# A nanobody against the bacterial UPF0145 protein jk0060

Target, jk0060: MIVTTTNNVEGHTIGQYLRIVSGETVAGINMFKDIGAGFRNITGGRSSAYEGEILQARETALKEMVDRALEMGAHGIVGVDVDYESLGQGGMVMVSATGTAVTFQ

Starting nanobody: EVKLVESGGGLVQPGGSLRLSCAASGSISDYKIIGWYRQTPGKQRDLVADINIYGIINYGDSVKGRFTISRDNTKNTVYLQMNSLKPEDTAVYYCYGWLGLYDDYWGQGTQVTVSS

Predicted structure:
Amino acid sequence: MIVTTTNNVEGHTIGQYLRIVSGETVAGINMFKDIGAGFRNITGGRSSAYEGEILQARETALKEMVDRALEMGAHGIVGVDVDYESLGQGGMVMVSATGTAVTFQ
Amino acid sequence: EVKLVESGGGLVQPGGSLRLSCAASGSISDYKIIGWYRQTPGKQRDLVADINIYGIINYGDSVKGRFTISRDNTKNTVYLQMNSLKPEDTAVYYCYGWLGLYDDYWGQGTQVTVSS
């Protein structure tokens, strides 16, 4: 299956626009998980634990979107967009993936 | 290591039939999409047929009604039954497997030639 941020795929003609598909994941971000270095990374560096949780959440959201497209027989998902939104005061992030499921001729 | 091996290609007369086989390594039930593409020289690979993990089958417009895809999970094999073959069906036929994002595999290809 082709999953792309572009509205078209070179070399493929879109046959049908099926529907919007999405996947959502909420990840808990605990800045103290990064041993001793977590607060230093906030002040000027990167936290490897934080980045790992965000990347895993994005992968999960994308997989959910793909699974929904597979259920309807899509060949691809075009116009994919991934959004990040902070939730609450507890350091949670929602990752949302959206796109349009299509078939190719 | 994922490996896809095509067989059953050859020379056939117009109106004839041919059956392609693709042997998949591992469990074929792990493939979210498995199927067939074809390529003629100087052109991009075109979808011939595929089947997804939910059993939904798609055919390319030029082969609908003439070709049938099927799978045998006990043999880890996908088949393409090609009927009413035409000269424009002449191509290299590739087995294609998709296990997820950034996880797609191609076979080496088998030549099908439709000629008098």

The site on jk0060 includes a helix bearing Leu62, Val66, Leu70 and Glu71, the neighbouring Met1 and Val3, the stretch from Gly73 to His75, and a loop around His12. All structures and outcomes here are computed predictions, untested at the bench.

Numbering runs sequentially along each chain, not by an antibody scheme. Each variant is built on, and judged against, the best design so far, which I call the template.

## The helix face and its flanks

The predicted effect of W98R on binding is a large reduction. In the template, Trp98 of CDR3 lies against the target's Met1, Val66 and Leu70 and hydrogen-bonds to the Met1 backbone. With arginine, the nanobody has no reliable placement. I infer that a flexible, charged side chain suits this hydrophobic patch poorly, and Trp98 stays.

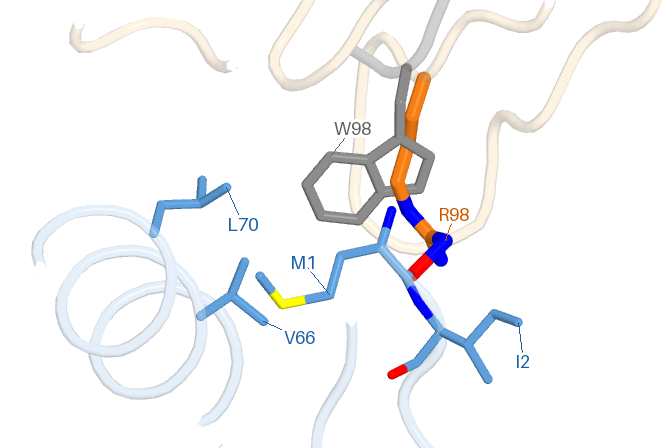
W98R beside target Met1, Val66 and Leu70, with the old side chain in gray, the new in orange and the target's residues in blue. Here and below, any dashes link polar atoms that lie close in one sampled model; the text follows the consensus of the predictions, so the two can differ.

For this target, N52G with Y54I and I56L is predicted to be strongly unfavorable. These CDR2 residues cover the end of the target helix: Asn52 hydrogen-bonds to the Leu70 backbone, Tyr54 rests on Leu70 and Glu71, and Ile56 meets Met72 and Gly73. The variant gives up an amide and a ring together, and its docking is too uncertain to apportion blame.

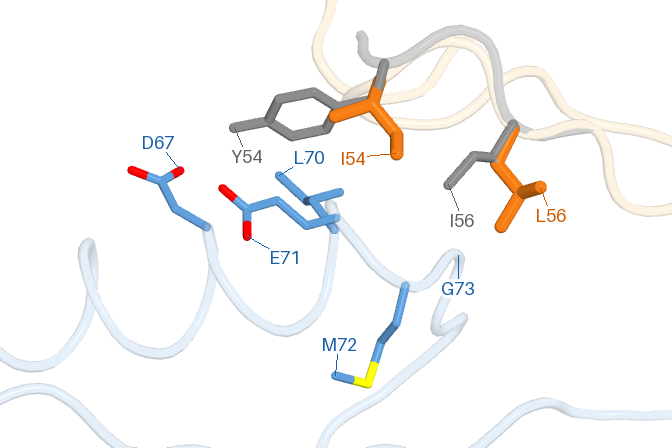
I56L and Y54I laid onto the template's pose, near target Leu70, Glu71, Met72 and Gly73.

The way I see it, I56V is a loss for predicted binding. Valine keeps the branching of isoleucine but is one carbon smaller, and the complex becomes ill-defined. Perhaps the binder needs that extra reach to meet the target's Met72 and Gly73.

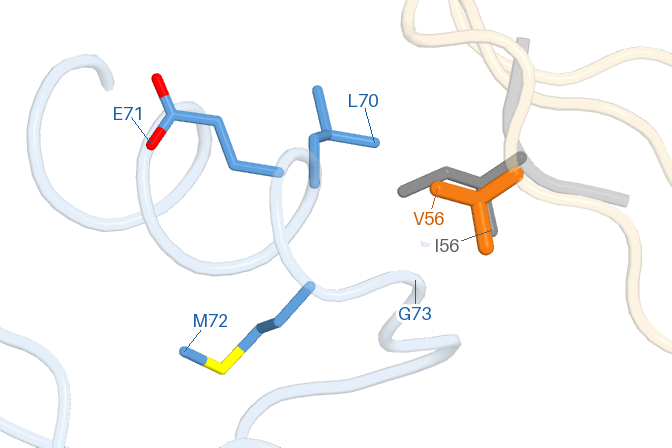
I56V near target Met72 and Gly73.

If Y31F, I56K and L99I are made, binding is expected to be poorer. Binder Tyr31 and Leu99 have no lasting contact with the target, so my suspicion falls on the lysine, which brings a charge to where Ile56 touches target Met72 and Gly73. No dependable arrangement emerges to confirm that.

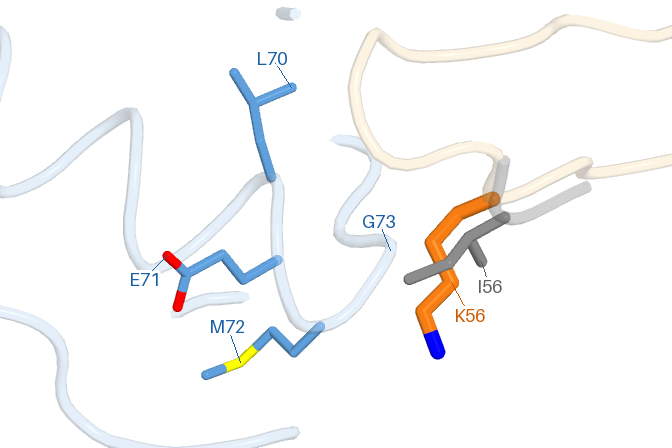
I56K with the target's Leu70 through Gly73.

The computed effect of D50P, N52I and Y96V is a steep reduction in binding. Binder Asp50 only grazes target His75, as Tyr96 does Met1, while Asn52 makes a hydrogen bond to the target's Leu70 backbone that isoleucine's side chain cannot. Proline may also distort the strand entering CDR2. The variant docks unconvincingly, leaving both explanations open.

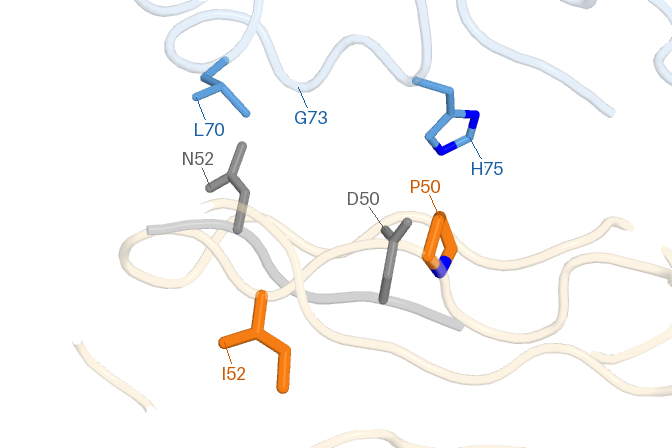
N52I and D50P overlaid on the template's pose, with target Leu70, Gly73 and His75.

Against jk0060, the combination D50N, Y54F and L101M is modelled as very unfavorable. Each change looks mild: the binder loses a charge near target His75, loses a hydroxyl near Leu70 and Glu71, and trades the leucine touching Val3, Leu62 and Val66 for a floppier methionine. Yet no clear binding mode survives, and the old contacts do not say why.

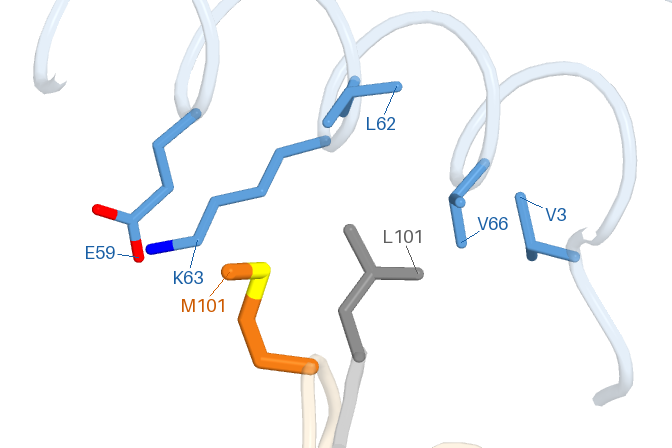
L101M superposed on the template's pose, by target Val3, Leu62 and Val66.

I read N52F, N58T and W98Y as a heavy loss for predicted binding. All the replaced residues hydrogen-bond to the target backbone: Asn52 at Leu70, Asn58 at Gly73 and Trp98 at Met1. Asn58 also bonds to target His75. With the variant's position unresolved, I cannot separate lost bonds from altered shape.

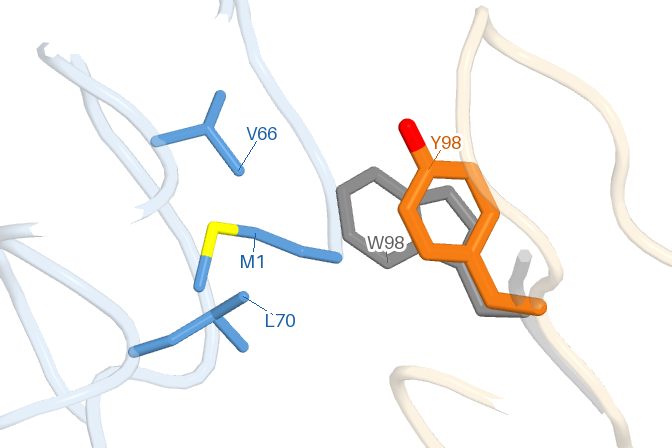
W98Y laid onto the template's pose, facing target Met1, Val66 and Leu70.

With I33L, Y54F and N58G, binding is expected to be much poorer. Binder Ile33 sits against target Met1 and Leu70, Tyr54 against Leu70 and Glu71, and Asn58 by Gly73 and His75. Removing the side chain at 58 is the most drastic change, but it is not isolated, and there is no trustworthy complex to inspect.

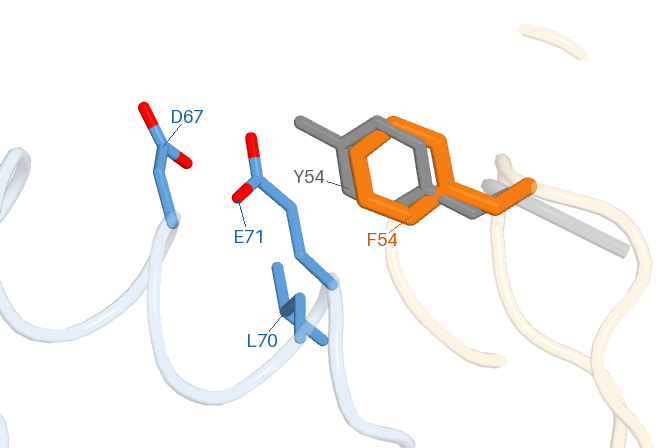
Y54F overlaid on the template's pose, near target Asp67, Leu70 and Glu71.

The modelled effect of D50F is a reduction in binding. The binder's Asp50 only brushes target His75, yet phenylalanine leaves the docking in doubt. A large nonpolar ring may simply not fit where a small acid does.

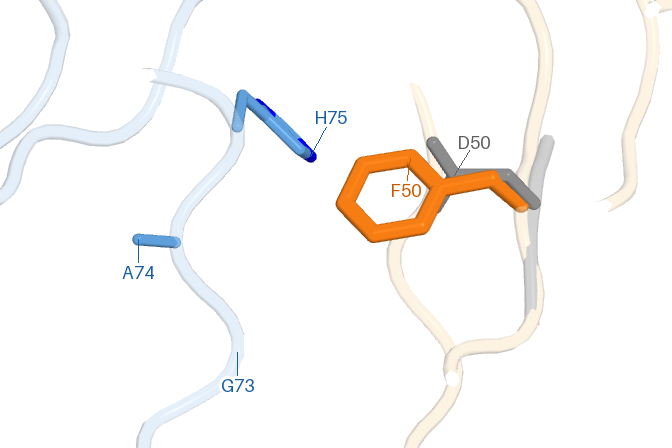
D50F superposed on the template's pose, beside target Gly73, Ala74 and His75.

For binding this target, K32R with Y54I and L101I is computed to be highly unfavorable. Binder Lys32 and Tyr54 both lean on target Leu70, while Leu101 covers Val3, Leu62 and Val66. The variant finds no settled position. Losing the ring at 54 is the biggest chemical change, though any of the mutations could contribute. The starting design remains the template.

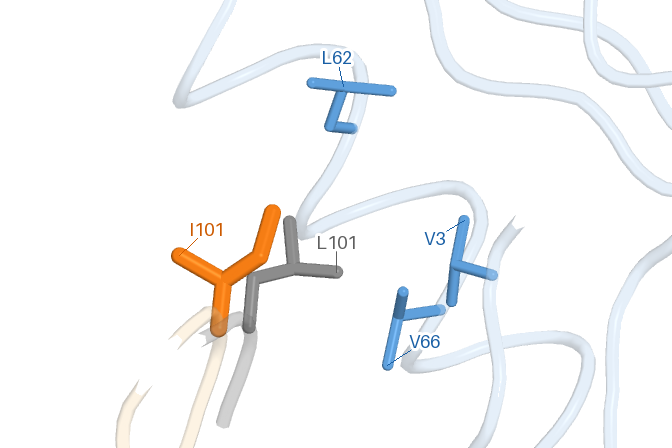
L101I laid onto the template's pose, against target Val3, Leu62 and Val66.

## His75 and the end of the helix

To my eye, N58H is a gain for predicted binding. Binder Asn58 hydrogen-bonds to the target's Gly73 backbone and to His75; histidine gives up those bonds and lies against both residues. Framework Tyr37 also gains contact with target His12. A ring's broader surface apparently serves better here than the amide's bonds, and this variant becomes the template.

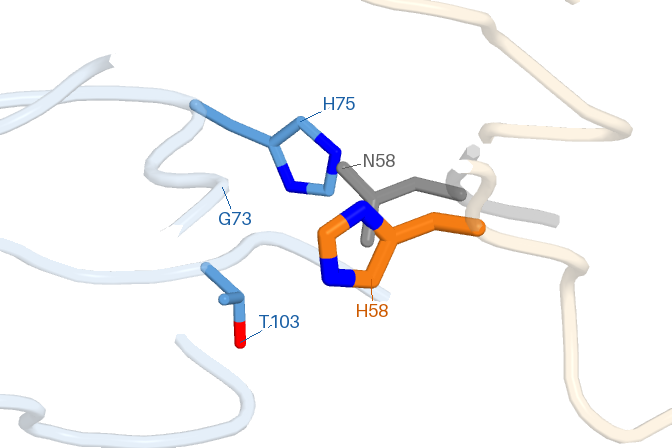
N58H among target Gly73, His75 and Thr103.

If D50Y is made, binding is predicted to be far poorer. In the new template, Asp50 hydrogen-bonds to target His75, and with tyrosine the interface cannot be modelled reliably. Taken with D50F, this suggests that the position has little tolerance for an aromatic ring in place of the acid.

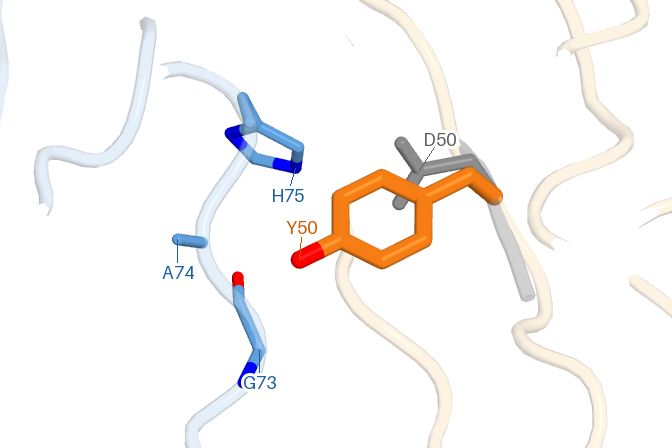
D50Y overlaid on the template's pose, near target Gly73, Ala74 and His75.

The expected effect of K32N, D50T and Y54H is a sharp reduction in binding. Threonine removes the carboxylate that bonds to target His75, while the other mutations put smaller polar groups where Lys32 and Tyr54 cover target Leu70. Either loss could explain why the nanobody no longer seats convincingly.

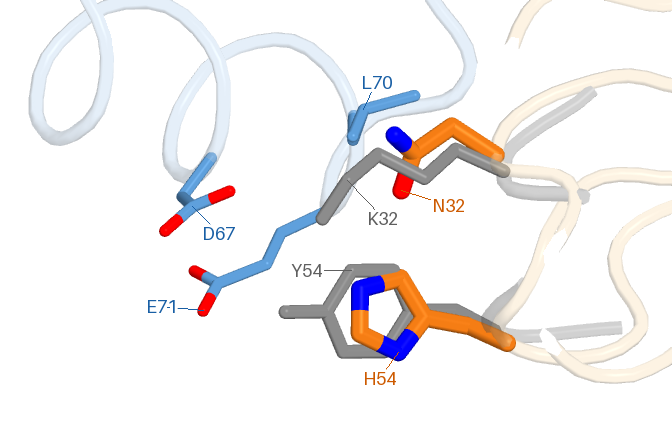
Y54H and K32N superposed on the template's pose, with target Asp67, Leu70 and Glu71.

## The amino terminus and the adjoining helix

On this target, Y54K, Y96K and L101P together are predicted to be deeply unfavorable. The template's Tyr96 now hydrogen-bonds to the target's Met1 backbone. Lysines replace both that tyrosine and the one over target Leu70 and Glu71, while proline removes the leucine at Val3, Leu62 and Val66 and may bend CDR3. No credible complex results, so the template stands.

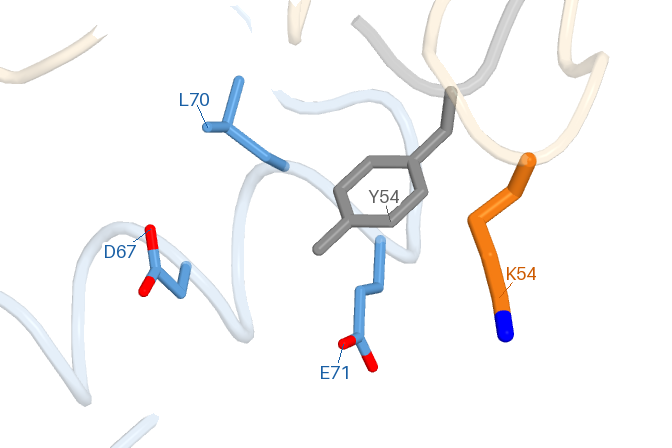
Y54K near target Asp67, Leu70 and Glu71.

As I see it, Y31F with W98F and L101I is a gain for modelled binding. Binder Phe98 keeps contact with target Met1 and Val66, but lacks tryptophan's backbone hydrogen bond and its reach to Leu70. Ile101 covers target Val3, Leu62 and Val66 as leucine did, and position 31 still has no steady partner.

The new contacts arise elsewhere: binder Tyr37 meets target Phe104, Arg45 makes a main-chain hydrogen bond with the backbone of target Gly11, and binder Asp104 bonds to the Met1 backbone. A reshaped CDR3 may let the framework settle closer, though no single mutation earns the credit. All three are carried forward, including L101I, which fared badly in different company.

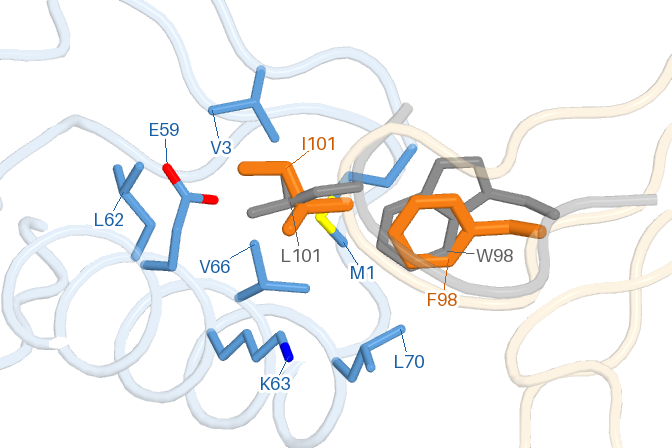
L101I and W98F facing target Met1, Val3, Leu62, Val66 and Leu70.

If I53S, G55D and D104N are made, binding is expected to be better. Binder Asn104 keeps the bond to the target's Met1 backbone, so that contact needs no charge. Ser53 just reaches target Leu70, where isoleucine had no steady contact, and position 55 remains without a partner. Binder Tyr54 gains a hydrogen bond to target Glu71, perhaps because its new neighbours adjust the loop. The mutations enter the template together, their shares unknown.

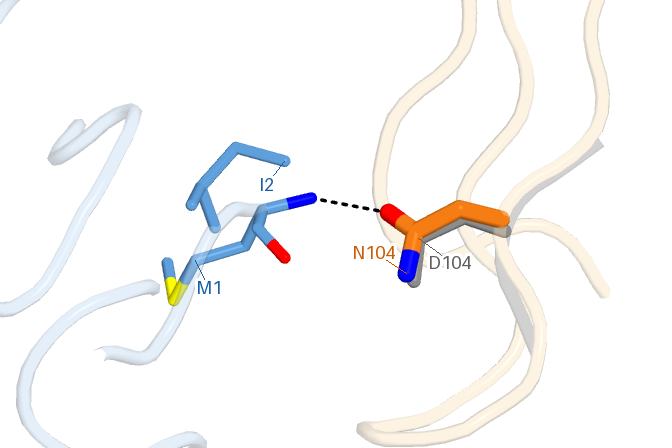
D104N beside target Met1 and Ile2.

The predicted effect of N104F, judged against this template, is a large reduction in binding. The binder's Asn104 hydrogen-bonds to the target's Met1 backbone, which a phenyl ring cannot do, and the docking becomes indeterminate. Since aspartate and asparagine both serve, this spot seems to want a small polar group.

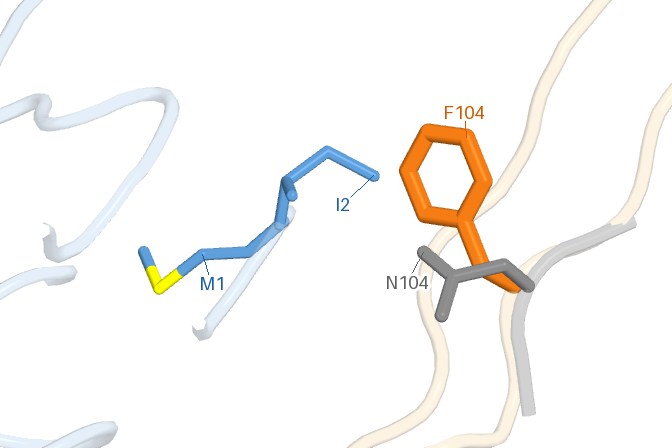
N104F laid onto the template's pose, next to target Met1 and Ile2.

Toward jk0060, S53L with Y54R and Y102W is computed to be strongly unfavorable. Binder Tyr54 and Tyr102 each combine ring contact with a hydrogen bond to a target glutamate, Glu71 and Glu59 respectively. Both are replaced, and leucine adds bulk near target Leu70. Arginine could in principle pair with Glu71, but no well-defined complex forms, and the template is kept.

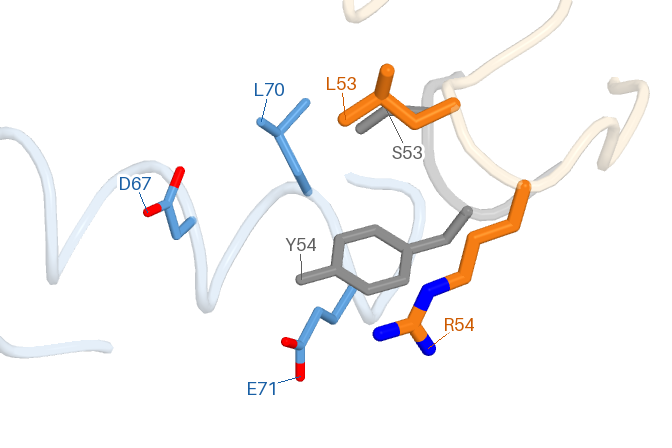
Y54R and S53L near target Asp67, Leu70 and Glu71.

## The whole interface

The best design carries Y31F, I53S, G55D, N58H, W98F, L101I and D104N. It is predicted to bind far better than the starting nanobody, with a confidently modelled interface.

Final nanobody: EVKLVESGGGLVQPGGSLRLSCAASGSISDFKIIGWYRQTPGKQRDLVADINSYDIIHYGDSVKGRFTISRDNTKNTVYLQMNSLKPEDTAVYYCYGFLGIYDNYWGQGTQVTVSS

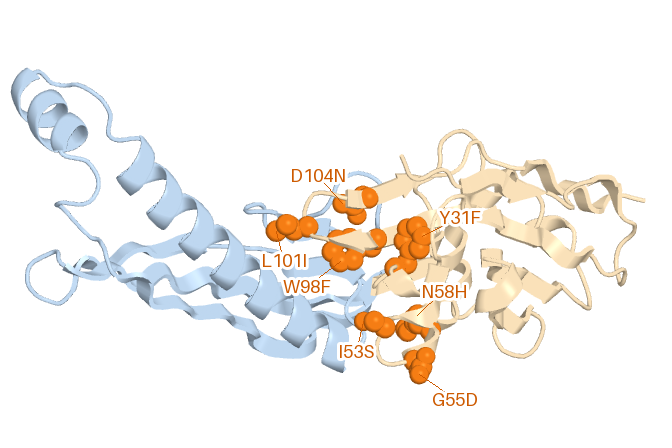
The final complex, with the target in pale blue, the binder in pale orange and side chains that differ from the start as orange spheres.

The predictions favor hydrophobic cover for the target's Met1, Val3, Leu62, Val66 and Leu70, supplied by binder Ile33, Phe98 and Ile101, with Lys32 alongside. Beyond the helix, they favor isoleucine at 56 against target Gly73, and histidine at 58 with aspartate at 50 around His75. Framework Tyr37, Gln44, Arg45 and Leu47 extend the interface to the target's His12 loop and carboxyl end.

Polar binder residues surround that core: Asn52 bonds to the target's Leu70 backbone, Tyr96 and Asn104 to the Met1 backbone, and Tyr54 and Tyr102 to the helix glutamates. Asn52 and those tyrosines look worth keeping, though they were only ever changed alongside other residues. The clearest things to avoid, by these predictions, are arginine at 98, shortening Ile56 to valine, and aromatic rings in place of the binder's small hydrogen-bonding side chains at 50 and 104.